The starting design is a nanobody that sits across a helix and a neighbouring strand of its target, a ketosteroid isomerase-like protein from Crossiella. All structures and binding effects described here are computed, not measured.

Target sequence: MSETLTILDRFYAAELAYLSGATGFEPVAEFLDPEIVLHQAEGLPYGGQWRGPDGLARFMAEMARTWASFEILAQETLVDGDRVSVLSQVRARGRATGTELEFPILQLIRLRNGRLAEVRPFYWDTAAVAAACTGADR

Starting nanobody: QVQLQESGGGLVQPGGSLRLSCAASGSNIGFYAIGWYRQPPGKQREWVATILPDGSTDYADSVKGRFAISRDNAKNTVYLQMNDLKPEDTAVYYCNAVQYFTESWGQGTQVTVSS

Backbone model:
């Protein structure tokens, strides 16, 4: 397994430990470049740029408000040095709509000094995903 | 969504051992953080142990050295090996599966440690 894949596996594990309540955010932040940028699809409720470890923590909070559930069903990963593509098959349910759908997300990830520095997810059908997220609070 | 079923609880004497199983269906547990929790009589549910997708584990201080969590991805099952059991380990034990904003719980299995 490449060094880059090992770093990503540990990052995802730290992220899940945080989300499960086992840790605070600090172990996740250790995998992040201080100037990390997440470039999220603009058509989504959590779209736009999220900067730094604090920005990613806020982004994760927006995801939690958007989705009642969000599951990775399968992943395929390609690595070239410090650059990674991750194709994830996702099943998610929108909190506002109750709509469940399955969709792929392709992420481009760049590492710098062994830390995540840039993340750019691409949704196959952002319109369909945004529709599943859309709804007035009732 | 993943469905979880615990088994392996029972009555055991102090100093004894039990192995709990958490069998999953509906999804691959290899992508989940899997935890064991317990609810002692009259108390709130408390965390016991976690195993992460990369195989790393962590434990509550009260069970370190006595309990071991493990996973068999081929059987889609997580285990909690409990050794040197004490009366204070008496509780309903639950397994839990977390992936991002998805959280699932089993129905629980009773462990009673008594003479």
């Amino acid at each position: 397994m490449s060094e880059t894949l090992t770093i990503l596996d540990r990052f995802y594990a730290a992220e899940l430990a945080y989300l499960s309540g086992a840790t605070g955010f600090e172990p996740v932040a250790e995998f992040l470049d201080p100037e990390i940028v997440l470039h999220q699809a603009e058509g989504l409720p959590y779209g736009g740029q999220w900067r730094g470890p604090d920005g990613l923590a806020r982004f994760m909070a927006e995801m939690a408000r958007t989705w009642a559930s969000f599951e990775i069903l399968a992943q395929e990963t390609l690595v070239d040095g410090d650059r990674v593509s991750v194709l994830s098959q996702v099943r998610a349910r929108g909190r506002a709509t109750g709509t469940e759908l399955e969709f792929p997300i392709l992420q481009l990830i760049r590492l710098r000094n062994g830390r995540l520095a840039e993340v750019r997810p691409f949704y196959w059908d952002t319109a369909a995903v945004a529709a599943a997220c859309t709804g007035a609070d009732r | 969504q993943v469905q979880l079923q615990e088994s392996g609880g029972g009555l055991v004497q102090p100093g004894g051992s039990l192995r709990l199983s958490c069998a999953a269906s509906g999804s691959n547990i290899g992508f989940y953080a899997i935890g064991w929790y317990r609810q002692p009589p009259g108390k709130q549910r408390e965390w016991v142990a976690t195993i992460l997708p990369d195989g790393s584990t962590d434990y509550a201080d009260s069970v370190k050295g006595r309990f071991a969590i493990s996973r068999d991805n081929a059987k889609n099952t997580v285990y909690l090996q409990m050794n040197d059991l004490k009366p204070e380990d008496t509780a309903v034990y639950y397994c839990n599966a977390v992936q991002y904003f998805t959280e699932s719980w089993g129905q629980g299995t009773q462990v009673t440690v008594s003479s």

Numbering is sequential along each chain, with no antibody scheme applied. The binder's CDR1 meets the strand around target Glu71, while CDR2 rests on the helix at target Ala13 and Leu16. CDR3 spans both, hydrogen-bonding to the strand's backbone and placing its Tyr100 and Phe101 against largely nonpolar residues. Each trial changes the best design so far, called the parent sequence.

## Trial 1: Pro53Tyr

Under Pro53Tyr, predicted affinity holds about steady. Tyrosine keeps proline's contact with target Leu16 and reaches target Tyr12, while binder Ser27 gains a hydrogen bond to target Glu71. These additions bring no clear benefit, and proline stays.

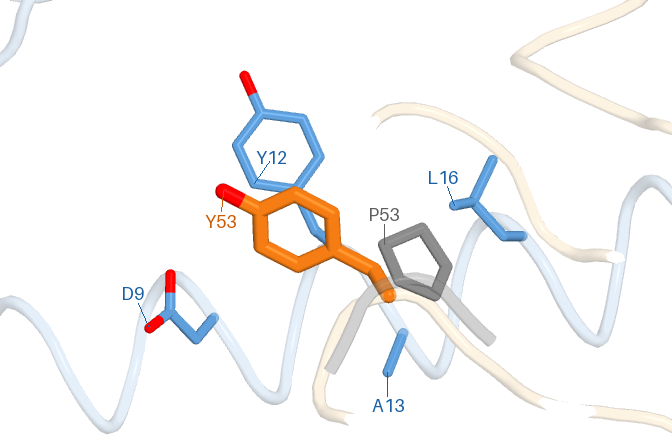
Pro53Tyr, with the old side chain gray, the new one orange, and target residues including Tyr12 and Leu16 blue. In every panel, a dashed line is a polar contact in that particular model; only those that persist from model to model count as bonds in the text.

## Trial 2: Tyr100Phe

Tyr100Phe: a better predicted binder, and the new parent sequence. Removing the hydroxyl costs a hydrogen bond to target Glu15, but the ring keeps target Leu19, Phe70 and Ile72 and adds Tyr12. Binder Phe31 and Pro53 also engage Tyr12, and binder Ala33 meets target Leu16, so the gain may come from the loops settling together.

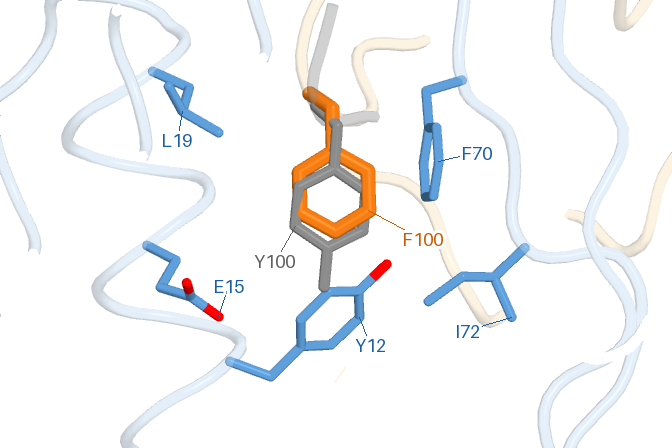
Tyr100Phe among target Tyr12, Glu15, Leu19, Phe70 and Ile72.

## Trial 3: Gln99Asn

The binder receives Gln99Asn, and the predicted outcome is a decline. Glutamine hydrogen-bonds to target Tyr12 and the backbone of target Ile72. A shorter amide may bridge them less well in this parent sequence, though the variant cannot be placed reliably. The change is dropped.

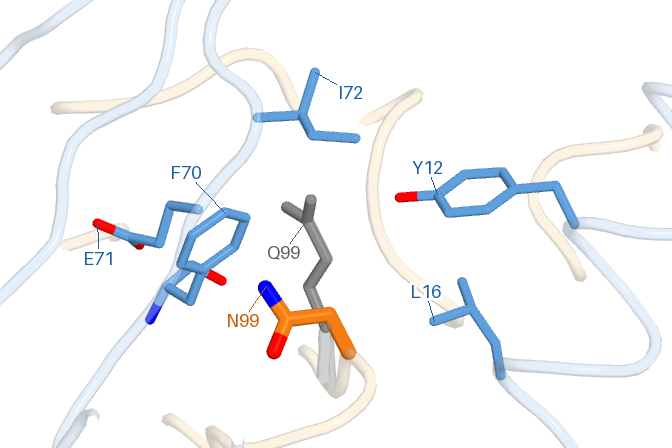
Gln99Asn laid onto the parent's pose, near target Tyr12 and Ile72.

## Trial 4: Asn28Arg

Given Asn28Arg, binding is expected to diminish. Asparagine only grazes target Leu73, and the arginine variant has no dependable placement, so the contacts do not explain the loss. Asparagine stays.

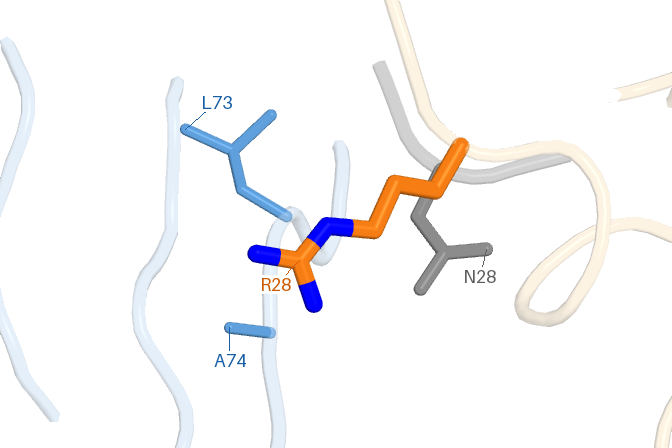
Asn28Arg beside target Leu73 and Ala74.

## Trial 5: Tyr32Arg

Under Tyr32Arg, predicted affinity falls sharply. Tyrosine hydrogen-bonds to target Glu71. Arginine could in principle pair with that carboxylate, yet no convincing complex emerges, suggesting that opposite charge cannot replace a hydroxyl held on a rigid ring. Tyrosine remains.

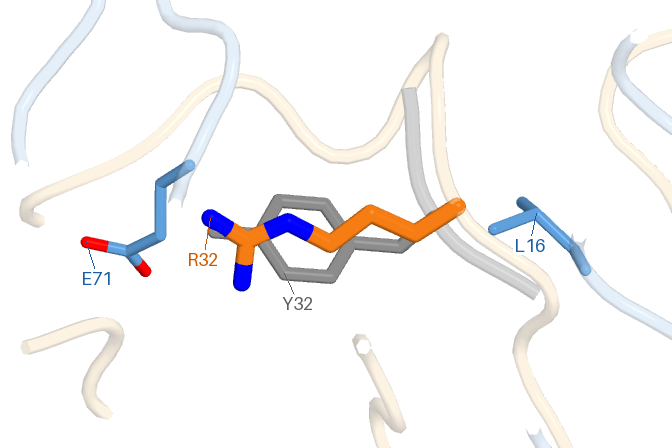
Tyr32Arg laid onto the parent's pose, near target Leu16 and Glu71.

## Trial 6: Phe100Asp

Phe100Asp: a far worse predicted binder. Phenylalanine nestles among target Tyr12, Leu19, Phe70 and Ile72, whereas the variant's position is uncertain. Aspartate probably leaves this hydrophobic hollow unfilled and brings a negative charge near target Glu15. It is discarded.

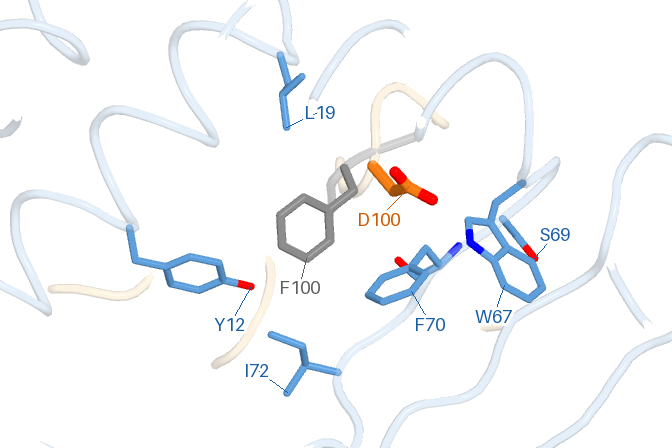
Phe100Asp laid onto the parent's pose, among target Tyr12, Leu19, Phe70 and Ile72.

## Trial 7: Tyr32Thr

The change is Tyr32Thr, and the computed outcome is a steep decline. No reliable arrangement is found. Threonine has a hydroxyl but is probably too short to reach target Glu71 as tyrosine does. The parent sequence stands.

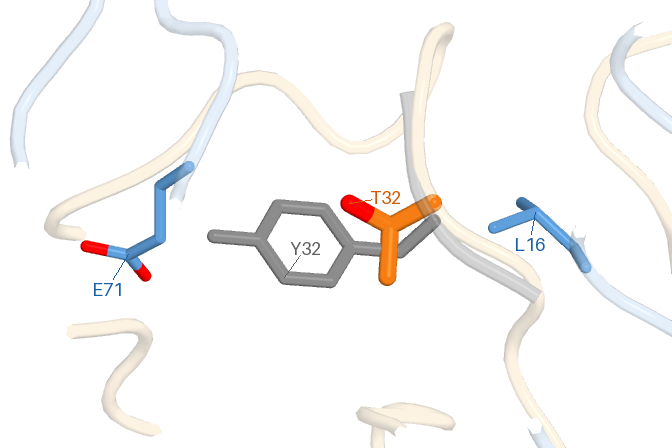
Tyr32Thr laid onto the parent's pose, near target Leu16 and Glu71.

## Trial 8: Asp58Leu

Given Asp58Leu, binding is expected to improve, and the change is kept. Aspartate has no lasting partner, while leucine brushes target Ala17, Ala22 and Thr23. In the binder's framework, Tyr37 now hydrogen-bonds to the backbone of target Ser20, and Trp47 meets target Ala22. This closer seating seems to outweigh losses elsewhere, including the bond from binder Gln99 to target Tyr12.

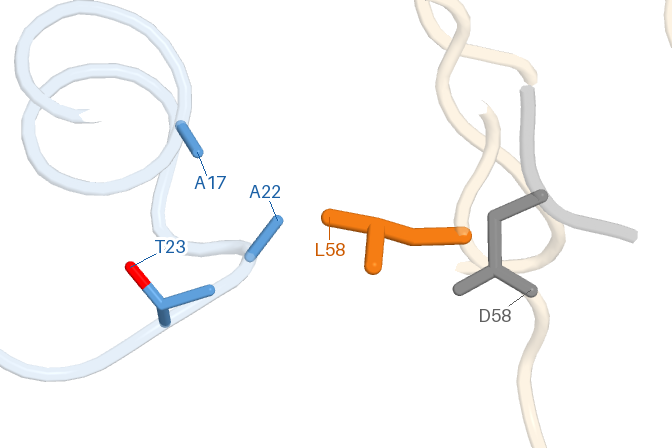
Asp58Leu beside target Ala17, Ala22 and Thr23.

## Trial 9: Phe31Trp

Under Phe31Trp, predicted affinity goes up, and tryptophan is carried forward. The backbone hydrogen bond to target Tyr12 persists, and the larger ring now also lies against that tyrosine. It keeps target Ile72 and Gln75, though here it loses Leu73 and Ala74. Binder Phe100 also gains target Leu16, so fuller packing against the helix may be responsible.

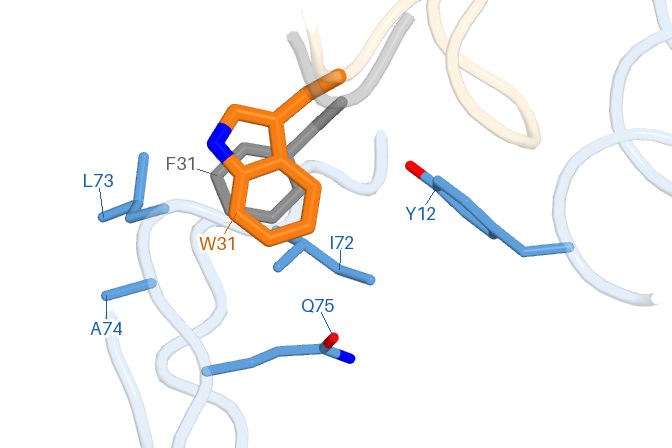
Phe31Trp beside target Tyr12 and Ile72 through Gln75.

## Trial 10: Ala33Trp

Ala33Trp: a much poorer binder in the prediction. Alanine's methyl group already touches target Leu16, so an indole probably has no room. The variant finds no trustworthy fit and is dropped.

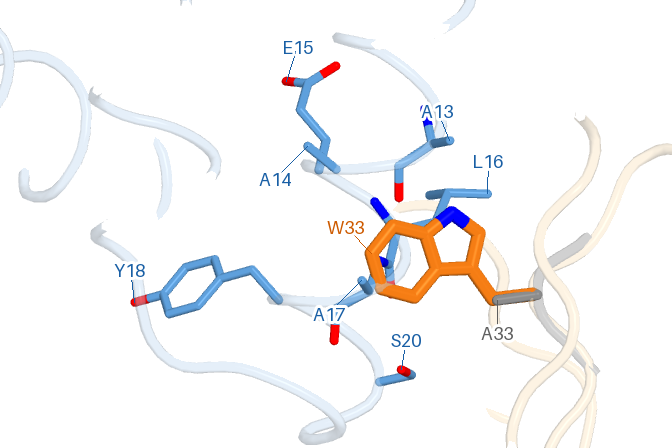
Ala33Trp laid onto the parent's pose, near target Leu16, Ala17 and Ser20.

## Trial 11: Tyr32Leu

The binder receives Tyr32Leu, and predicted binding declines. Leucine skims target Leu16 but cannot make tyrosine's hydrogen bond to target Glu71. Contacts gained elsewhere apparently fail to compensate, and tyrosine is retained.

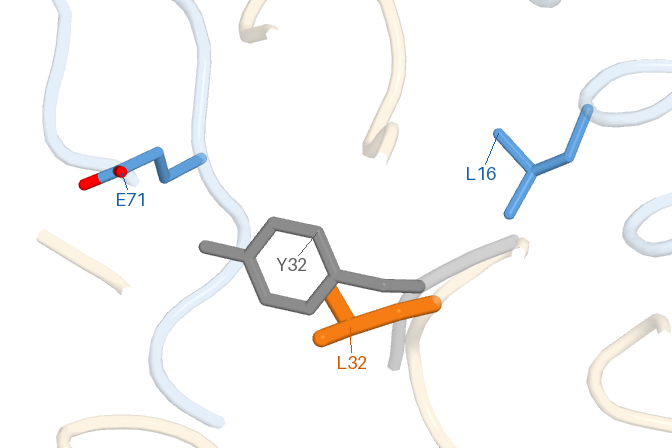
Tyr32Leu near target Leu16 and Glu71.

## Trial 12: Phe100Tyr

Given Phe100Tyr, the expectation is improved binding, and tyrosine returns to the parent sequence. It keeps all of phenylalanine's packing, including target Tyr12 and Leu16, and restores the hydrogen bond to target Glu15. The starting tyrosine lacked those ring contacts. With binder Leu58 and Trp31 present, packing and hydrogen bonding apparently no longer compete.

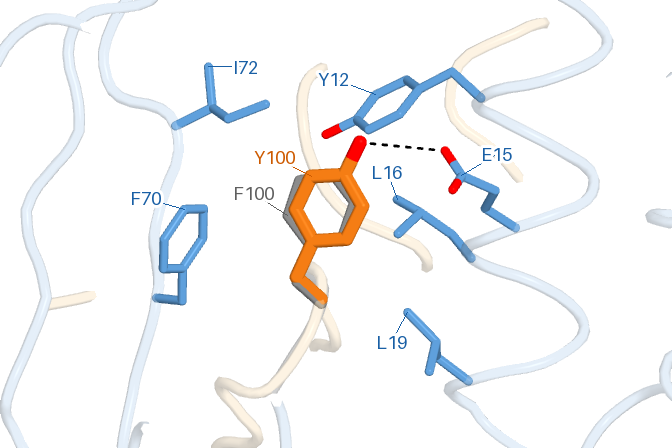
Phe100Tyr among target Tyr12, Glu15, Leu16 and Phe70.

## Trial 13: Leu52Glu

Under Leu52Glu, modelled affinity drops steeply. Leucine covers target Ala13 and Ala17, whose methyl groups offer a carboxylate nothing in exchange for its lost water. That may be why the variant has no well-defined placement. Leucine stays.

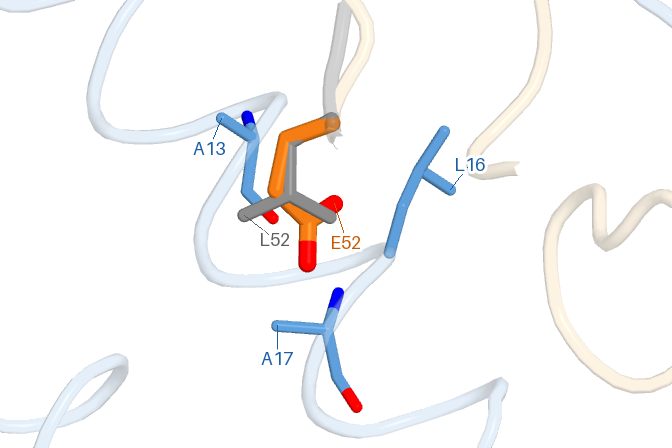
Leu52Glu laid onto the parent's pose, near target Ala13, Leu16 and Ala17.

## Trial 14: Leu58Ala

Leu58Ala: a far weaker predicted binder, which is discarded. Alanine loses leucine's light contacts, and binder Tyr37 and Trp47 release target Ser20 and Ala22. Leucine's benefit therefore seems to depend on its nonpolar bulk, beyond simply removing aspartate's charge.

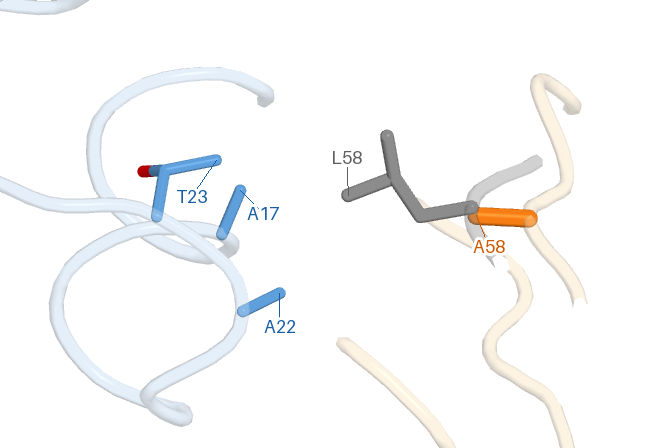
Leu58Ala beside target Ala17, Ala22 and Thr23.

## Trial 15: Phe101Leu

The change is Phe101Leu, and predicted binding is essentially unaltered. Leucine keeps target Met63, Ala64 and Phe70, adds Trp67 and Ser69, and pairs its backbone with that of Phe70. This patch appears to accept aliphatic as well as aromatic bulk. Phenylalanine remains.

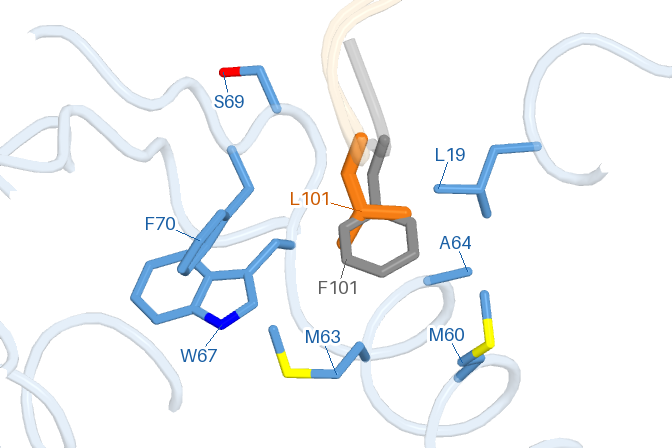
Phe101Leu among target Met63, Ala64, Trp67 and Phe70.

## Trial 16: Asp54Ile

Given Asp54Ile, binding is expected to be greatly diminished. Aspartate touches target Ala13, and the variant cannot be positioned with confidence. That contact does not explain the loss, although aspartate may support a CDR2 turn that branched isoleucine disfavors. Aspartate stays.

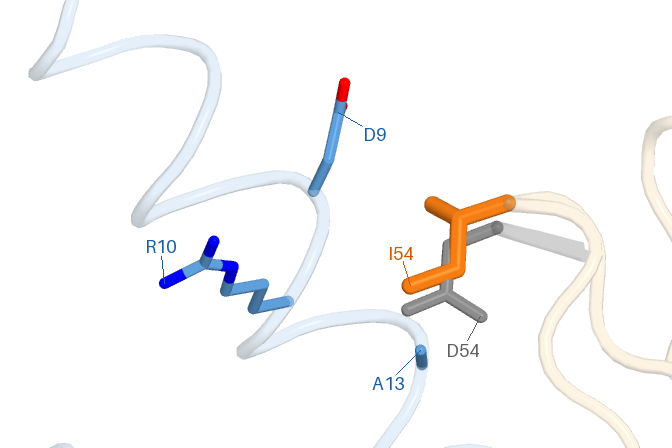
Asp54Ile near target Asp9, Arg10 and Ala13.

## Trial 17: Thr50Arg

Under Thr50Arg, computed affinity goes far down. Threonine lightly touches target Ala22. Arginine lies against target Ser20 and hydrogen-bonds to it, but binder Trp47 loses target Ala22, suggesting that the long side chain disturbs the framework's seating. The change is dropped.

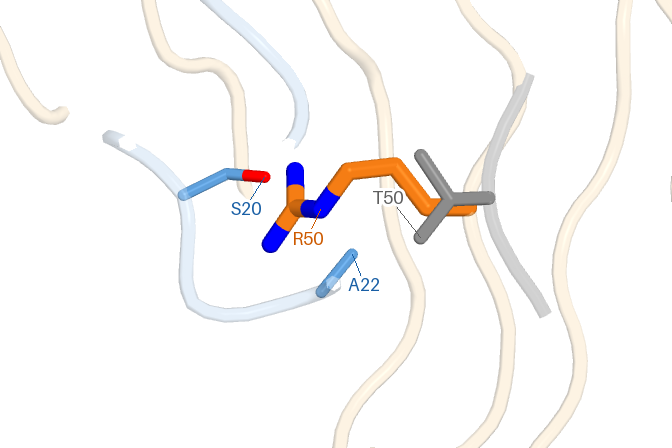
Thr50Arg beside target Ser20 and Ala22.

## Trial 18: Gln99Asn

Gln99Asn: this time a better predicted binder, and the change is kept. Asparagine preserves glutamine's contacts with target Glu71 and Ile72 and recovers the hydrogen bond to target Tyr12. Binder Phe101 also gains a backbone pairing with target Phe70. In trial 3, glutamine still held Tyr12, so asparagine perhaps had less to offer.

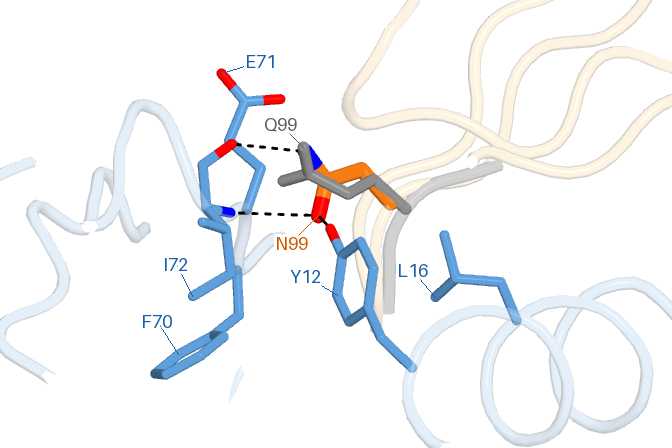
Gln99Asn near target Tyr12, Phe70, Glu71 and Ile72.

## What the target asks of a binder

The best design carries Phe31Trp + Asp58Leu + Gln99Asn and is predicted to bind far better than the start.

Final sequence: QVQLQESGGGLVQPGGSLRLSCAASGSNIGWYAIGWYRQPPGKQREWVATILPDGSTLYADSVKGRFAISRDNAKNTVYLQMNDLKPEDTAVYYCNAVNYFTESWGQGTQVTVSS

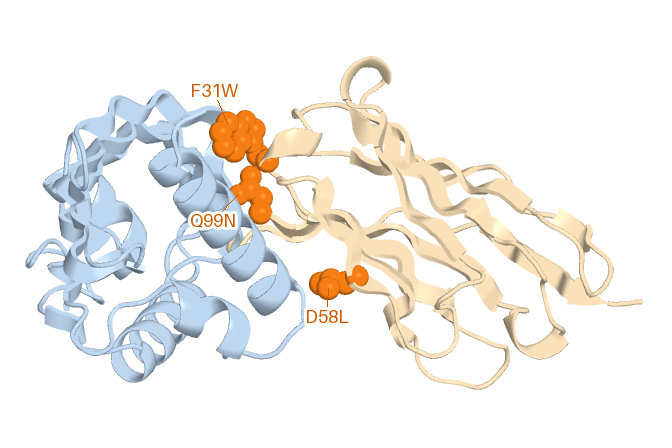
The final complex, with the target pale blue, the binder pale orange and the changed side chains as orange spheres.

The predictions favor a CDR3 that hydrogen-bonds along the target strand while filling the hydrophobic space beside it. That calls for an amide at binder position 99, an aromatic ring at 100 and a sizeable nonpolar residue at 101. In CDR1, they favor tryptophan at 31 against target Tyr12, tyrosine at 32 reaching target Glu71, and a small residue at 33. Leucines suit binder positions 52 and 58, near the target's alanines, with the latter apparently helping the framework to engage.

They disfavor acidic residues at binder positions 52 and 100, arginine at 28 or 50, isoleucine at 54, alanine at 58, great bulk at 33, and every replacement tried for Tyr32. The finer preferences, Asn99 and Tyr100, depend on the surrounding sequence, so a conservative change is worth retesting once other parts of the interface have changed.